Mutations in a nanobody designed against a HicA-family toxin

The surface covered by the nanobody comprised one face of a helix, the adjacent β-strands and a loop residue, and offered a mixture of small, aromatic and charged side chains. It belonged to an addiction module toxin of the HicA family from the Parcubacteria group, of which the sequence used may be one domain. All structures and outcomes below were computed with a structural model and, though plausible, have not been verified by experiment.

Target sequence: MSRSARITIADCSYQILIRIAKQCGFTLFEGRKHCKVKTRDGRFVTTIPRHNRVKRETARSIIDAMNASGASIRYS

Starting nanobody: QVQLVESGGGLVQAGGSLRLSCAASGRTFSLKVMGWFRQAPGKEREFVAAISLSDGSTYYADSVKGRFTISRDNAKNTVYLQMNSLKPEDTAVYYCAASYTLDGVGDRLVYHWWGQGTQVTVSS

Here is the predicted structure of the unmutated complex.
């Protein structure tokens, strides 16, 4: 799986962030209110809230957590 | 990349006070929480205190409530731990930590960045 992706922060949704996390090779554990994201070897990465529109600052924190855990996600 | 640098550790008599500082540098804009953990010899690293960088909410382990106060400098990416009424059982290496999520703030496994630690020794 590629660890690289590109995202537009202003239009982030739960579905977009989930798609990016999968594209970057993370393992996902979906729940009712949020999804837990882990590395393939089981280390915690972040959680993604199940919102149609994720606030810009929250989306940035999620992306930065994924990049701190080995992804190379670029903003546009 | 985030770097965390602790300072303020040292030797103090029981009942005394110390103030720890943690300076964060690098790509810190998206951090959600900064906090302190400690590790005594032969024990696991345990939560001490944390502060939300979003709204300033504070969180404390039961063992330090009323004695320790976490705060931050609005103008800098620096958090402080004021430790009063110190006891020998507070002796540990104190680690600054930072995370991109407030979920599980007391769980060391959710923190993405760690400092090298500063020794606090409380003599009886």
């Amino acid at each position: 799986m590629s660890r690289s992706a590109r995202i537009t922060i202003a239009d982030c949704s739960y579905q977009i962030l989930i798609r990016i996390a999968k594209q970057c090779g993370f393992t996902l554990f979906e729940g009712r209110k949020h999804c837990k994201v882990k590395t393939r070897d089981g280390r915690f990465v972040t959680t993604i809230p199940r919102h149609n529109r994720v606030k810009r600052e929250t989306a940035r924190s999620i992306i930065d957590a994924m990049n701190a855990s080995g992804a190379s996600i670029r903003y546009s | 990349q985030v770097q965390l640098v602790e300072s303020g550790g040292g030797l103090v008599q029981a009942g005394g006070s110390l103030r720890l500082s943690c300076a964060a540098s690098g790509r810190t804009f998206s951090l959600k929480v900064m906090g302190w953990f400690r590790q005594a010899p032969g024990k696991e690293r345990e939560f001490v205190a944390a502060i939300s960088l979003s709204d300033g909410s504070t969180y404390y382990a039961d063992s330090v409530k009323g004695r320790f106060t976490i705060s931050r400098d609005n103008a800098k990416n620096t958090v402080y731990l004021q430790m009063n009424s110190l006891k020998p059982e507070d002796t540990a290496v104190y680690y600054c930590a930072a995370s991109y999520t407030l979920d599980g703030v007391g769980d060391r496994l959710v923190y993405h960045w760690w400092g090298q630690g500063t020794q606090v020794t409380v003599s009886s």

Residues were numbered sequentially along each chain, without an antibody numbering scheme. Each variant was made from, and compared with, the best design so far, termed the reference. Mutations always refer to the nanobody.

The first variant, S30V with L109I, was far less likely to bind, by the model. Ser30 in CDR1 had lain against target Ser61 and Asp64, hydrogen-bonding to the former through its backbone and also to the latter, whereas Leu109 in CDR3 only grazed target Phe44. The variant could not be placed reliably. Valine lacks a hydroxyl to offer Asp64, a plausible cause, although neither mutation was tested alone.

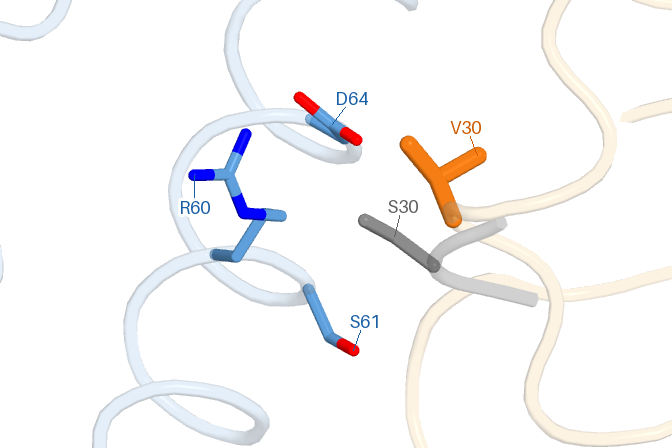
S30V overlaid on the reference pose near Arg60, Ser61 and Asp64, with the old side chain gray, the new one orange and target residues blue. The close-ups each come from a single predicted structure, whose polar contacts are dashed; a bond that most other predictions lack is treated as absent in the text.

Combining K32Q with Y100S greatly reduced predicted binding. Lys32 in CDR1 had rested on target Ser61, and Tyr100 in CDR3 had covered Ser61, Asp64 and Ala65 of the helix. Both replacements were shorter and no dependable pose emerged, so their separate effects were unresolved.

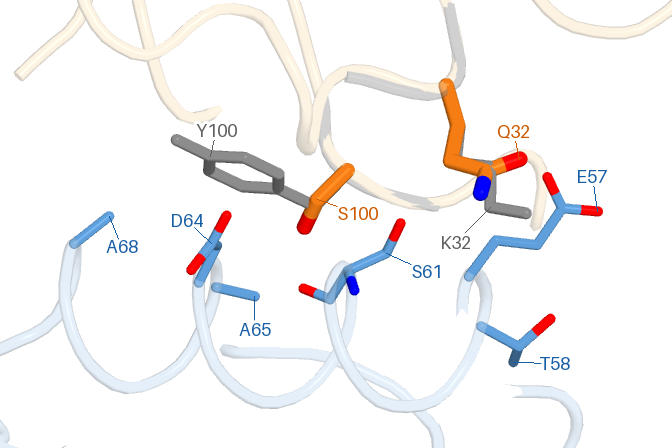
K32Q and Y100S overlaid on the reference pose, with target Thr58, Ser61, Asp64 and Ala65.

H112P, in CDR3, was strongly disfavored by the calculation. His112 had hydrogen-bonded to the backbone of target Val45 and leaned on Ala65. Proline cannot donate a hydrogen bond and restricts the loop backbone, either of which might explain why the model found no convincing complex.

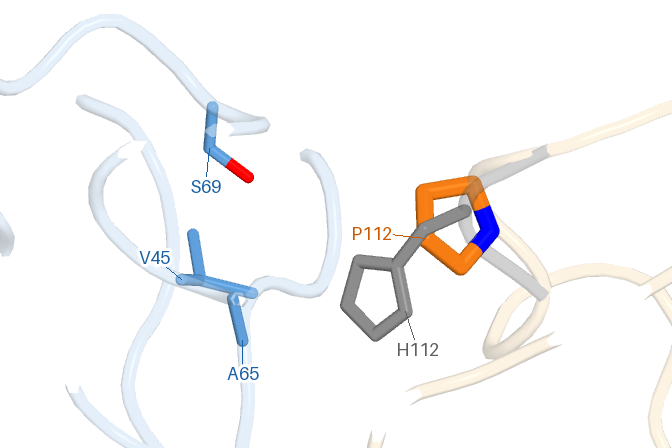
H112P overlaid on the reference pose, with target Val45, Ala65 and Ser69.

H112N was predicted to stabilize the complex. Asparagine kept the hydrogen bond to the Val45 backbone but gave up the contact with Ala65. Elsewhere, nanobody Lys32 gained packing on target Thr58, Tyr100 reached target Ala68, and Thr101 formed a hydrogen bond to target Thr47. The smaller amide may have let the loops settle more closely while still satisfying the strand. This variant became the reference.

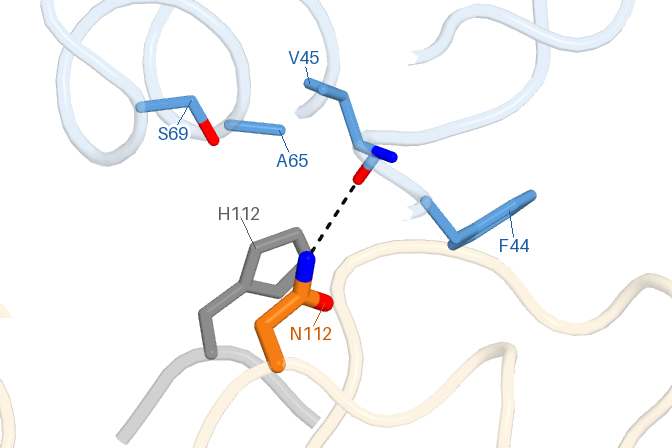
H112N with target Phe44, Val45, Ala65 and Ser69.

Y100S, now on its own, ranked far lower. In the reference, the tyrosine lay across target Asp64, Ala65 and Ala68; with serine, the nanobody had no well-defined position. Alanines leave a shallow patch on a helix that a broad ring can cover, and serine was presumably too small to do so.

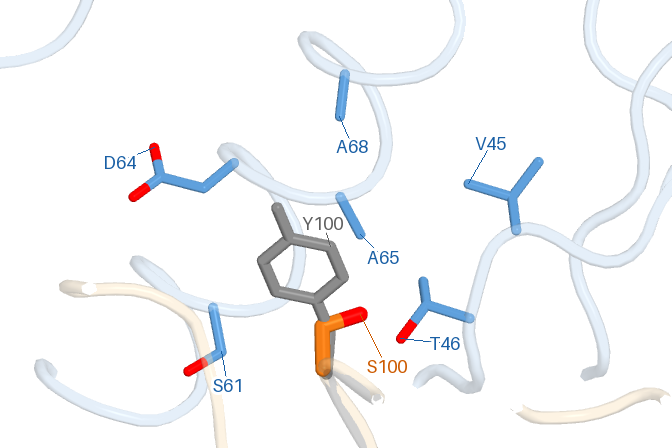
Y100S overlaid on the reference pose, with target Ser61, Asp64, Ala65 and Ala68.

With N112S, predicted binding fell sharply. The hydrogen bond from position 112 to the Val45 backbone disappeared, serine made no persistent contact with the target, and nanobody Lys32 lost its packing on Thr58. Polarity alone was evidently insufficient: histidine and asparagine could reach the strand, whereas serine was probably too short.

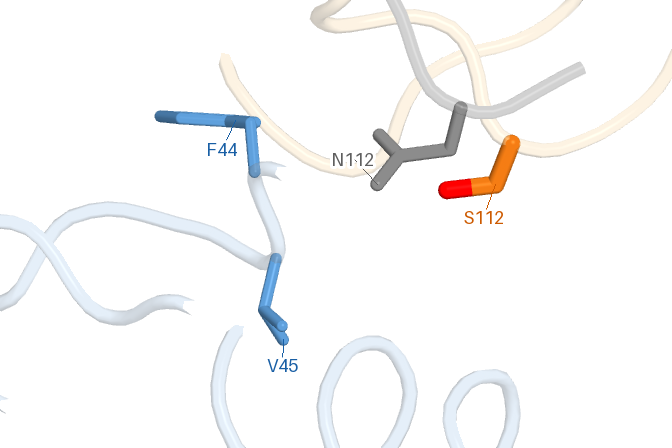
N112S with target Phe44 and Val45.

The CDR3 pair L109F and V110Y was more likely to bind, by the model. Phe109, like the leucine before it, only brushed target Phe44. Val110 had packed on Phe44 alone, but Tyr110 extended over Lys36 and Thr47 as well and hydrogen-bonded to Lys36. A tyrosine suits such a site, since its ring can lie against aromatic and aliphatic groups while its hydroxyl meets a lysine amine. The contacts pointed to position 110, although no variant separated the mutations. Both were carried into the new reference.

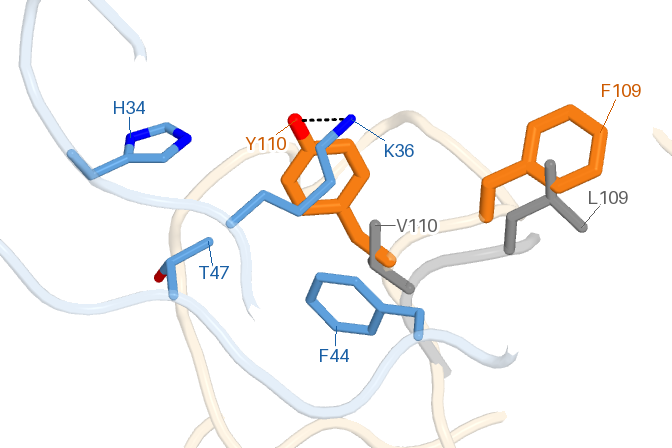
L109F and V110Y with target His34, Lys36, Phe44 and Thr47.

Y111Q was predicted to destabilize the complex severely. Both tyrosine and glutamine at this CDR3 position made only marginal contact with target Phe44, so local contacts did not explain the result. However, nanobody Lys32 lost the hydrogen bond and packing that it made with Thr58 in the reference. The ring may have supported the arrangement of the binding loops.

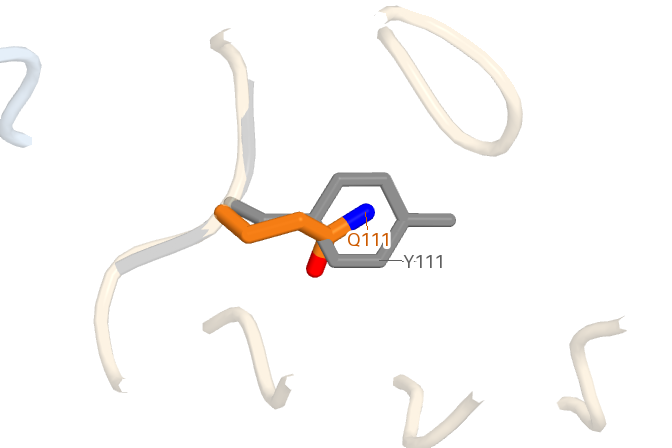
Y111Q, with no target residue near enough to be drawn.

D103R, also in CDR3, ranked far below the reference. Asp103 had packed on target His34 and Thr47 and hydrogen-bonded to Thr47. Arginine still touched both residues, but its hydrogen bond went to His34 instead. Losing the Thr47 bond may have mattered, as may placing a positive charge near strands that already carried Lys36.

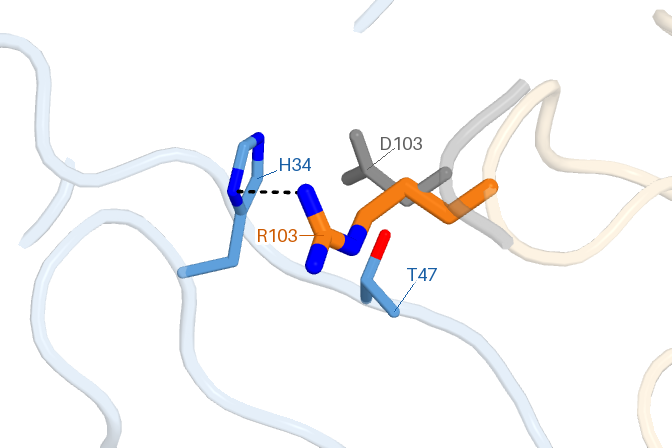
D103R with target His34 and Thr47.

The calculation heavily disfavored S30N together with Y110S, and returned no trustworthy pose. The mutations altered both the serine fitted against target Ser61 and Asp64 and the tyrosine spanning Lys36, Phe44 and Thr47. Asparagine might have crowded the helix and serine might have left the strands uncovered, but the loss could not be assigned to either.

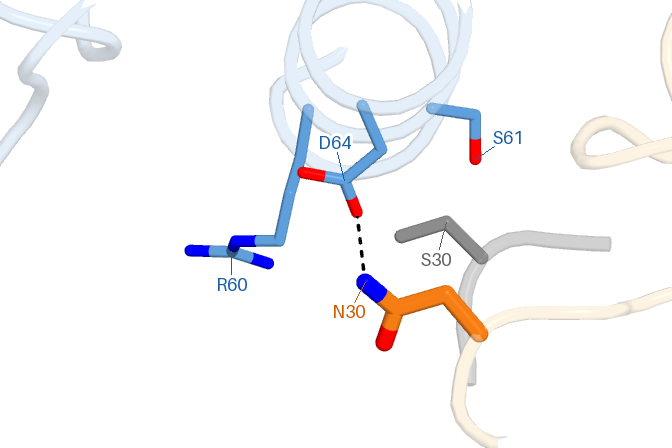
S30N with target Arg60, Ser61 and Asp64.

D103V made binding much less likely in the model. Valine lost the packing on target His34 and the hydrogen bond to Thr47, which it now scarcely reached. A short, branched hydrocarbon appeared poorly suited to this polar part of the strands.

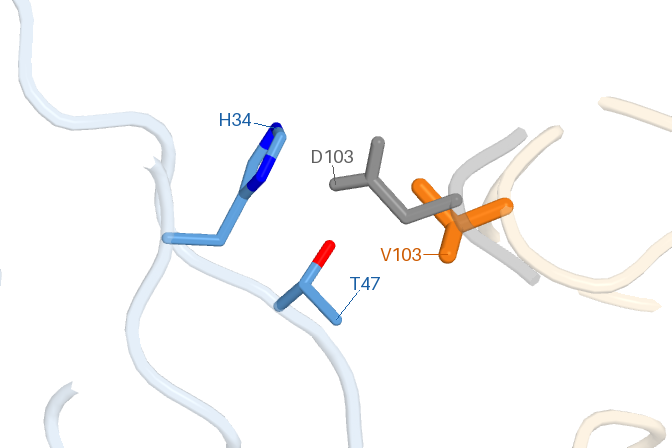
D103V with target His34 and Thr47.

Predicted binding was also greatly reduced by Y111L. Although Tyr111 had hardly met target Phe44, the leucine variant could not be docked with any certainty. Neither a polar amide nor an aliphatic side chain had replaced this tyrosine, consistent with a structural role for it within the nanobody.

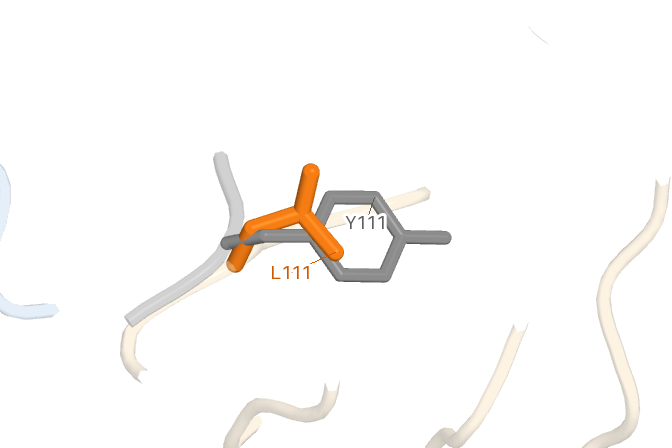
Y111L overlaid on the reference pose, with no target residue near enough to be drawn.

K32R with F109Y left predicted binding essentially unchanged. Arg32 preserved the hydrogen bond to target Thr58 and the packing on Ser61, though it no longer packed on Thr58. Tyr109 stayed at the fringe of Phe44, as phenylalanine had. Both conservative changes seemed tolerated, unless their effects cancelled, and the reference was retained.

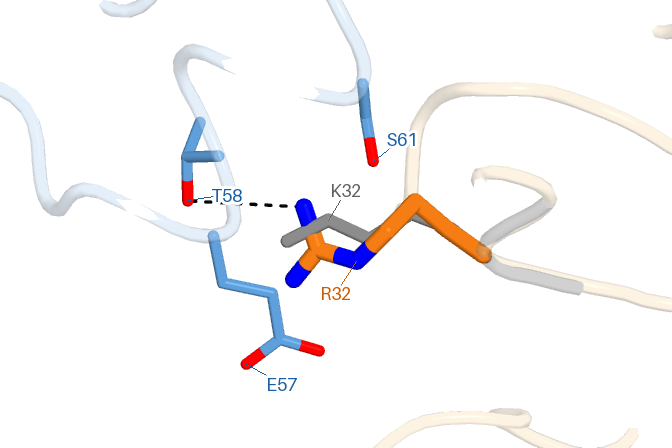
K32R with target Glu57, Thr58 and Ser61.

The variant carrying F29W and Y100Q ranked much lower and had no reliable binding geometry. Phe29 in CDR1 had packed on target Arg60, and Tyr100 on Asp64, Ala65 and Ala68. Glutamine, like serine, lacked a ring to cover the helix, but the bulkier tryptophan could also have contributed.

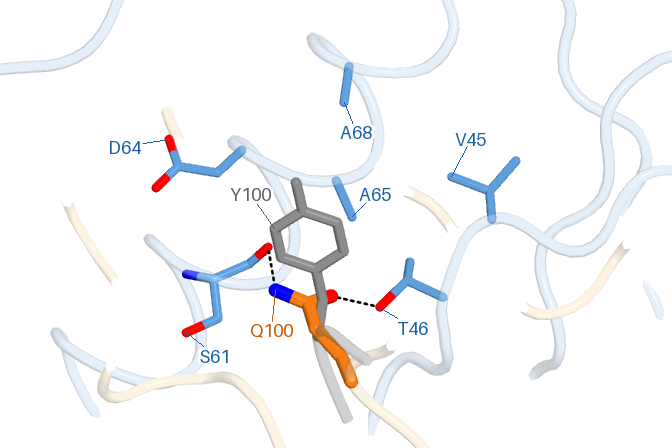
Y100Q with target Ser61, Asp64, Ala65 and Ala68.

F29S alone was predicted to be strongly destabilizing. Serine retained only a glancing contact with target Arg60, where the phenyl ring had packed. An aromatic face pairs well with the long arginine side chain, and its removal may also have loosened CDR1 next to Ser30.

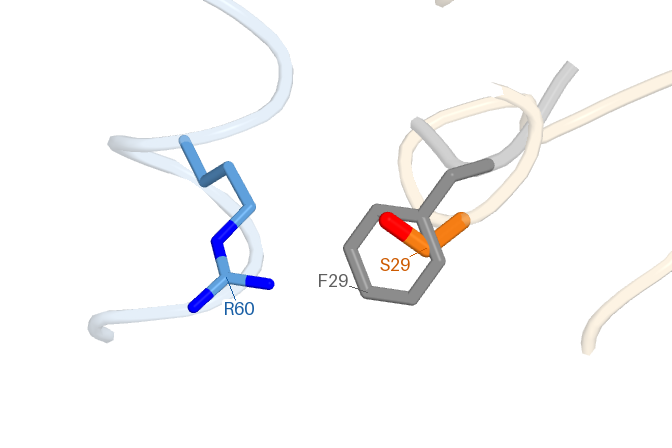
F29S with target Arg60.

D103N reduced predicted binding, though less severely than arginine or valine had. Asparagine kept the packing on target His34 and Thr47 and the hydrogen bond to Thr47, so the contacts did not account for the decline. Because it resembles aspartate in shape but is neutral, the series suggested that both a short hydrogen-bonding group and a negative charge were useful here.

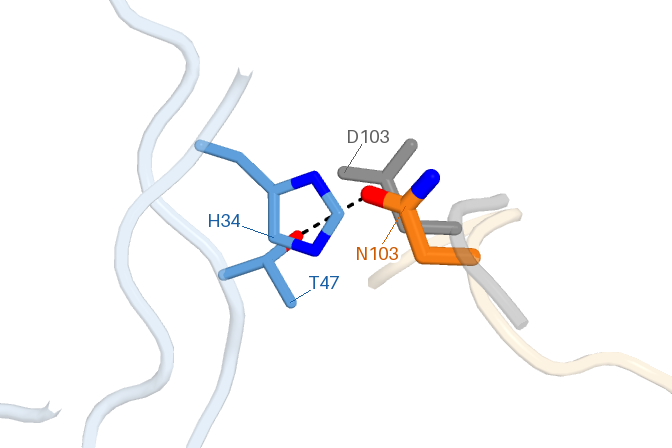
D103N with target His34 and Thr47.

The best design overall therefore carried L109F, V110Y and H112N. It ranked higher than the starting nanobody, and its interface was predicted with confidence.

Final nanobody: QVQLVESGGGLVQAGGSLRLSCAASGRTFSLKVMGWFRQAPGKEREFVAAISLSDGSTYYADSVKGRFTISRDNAKNTVYLQMNSLKPEDTAVYYCAASYTLDGVGDRFYYNWWGQGTQVTVSS

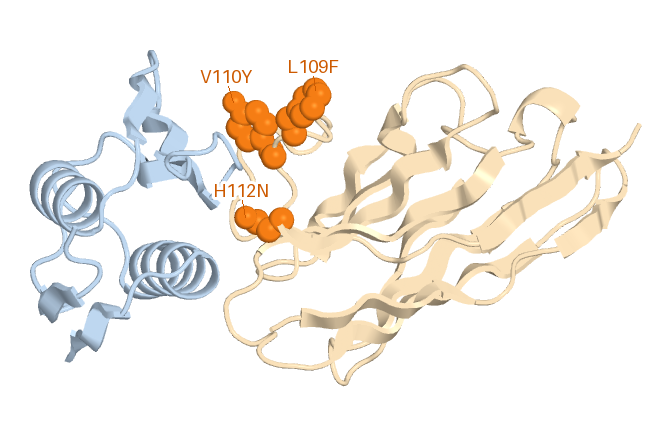
The whole final complex, with the target pale blue, the nanobody pale orange and side chains that differ from the start as orange spheres.

Taken together, the predictions favored a binder that bridged the helix and the strands. On the helix, they favored aromatic rings at nanobody position 29, against target Arg60, and at position 100, across Asp64, Ala65 and Ala68. Serine at position 30 met Ser61 and Asp64, and a long basic residue at position 32 reached Thr58, although changes at these positions were tested only in combination. On the strands, the preferred design placed Thr101 and Asp103 in hydrogen bonds with target Thr47, Tyr110 across Lys36, Phe44 and Thr47, and Asn112 against the Val45 backbone. Position 109 was peripheral and appeared to accept either phenylalanine or tyrosine.

The calculations argued against shrinking the rings at positions 29 and 100, replacing Asp103 with a neutral or positive residue, and putting proline or serine at position 112. They also favored keeping Tyr111, despite its slight contact with the target.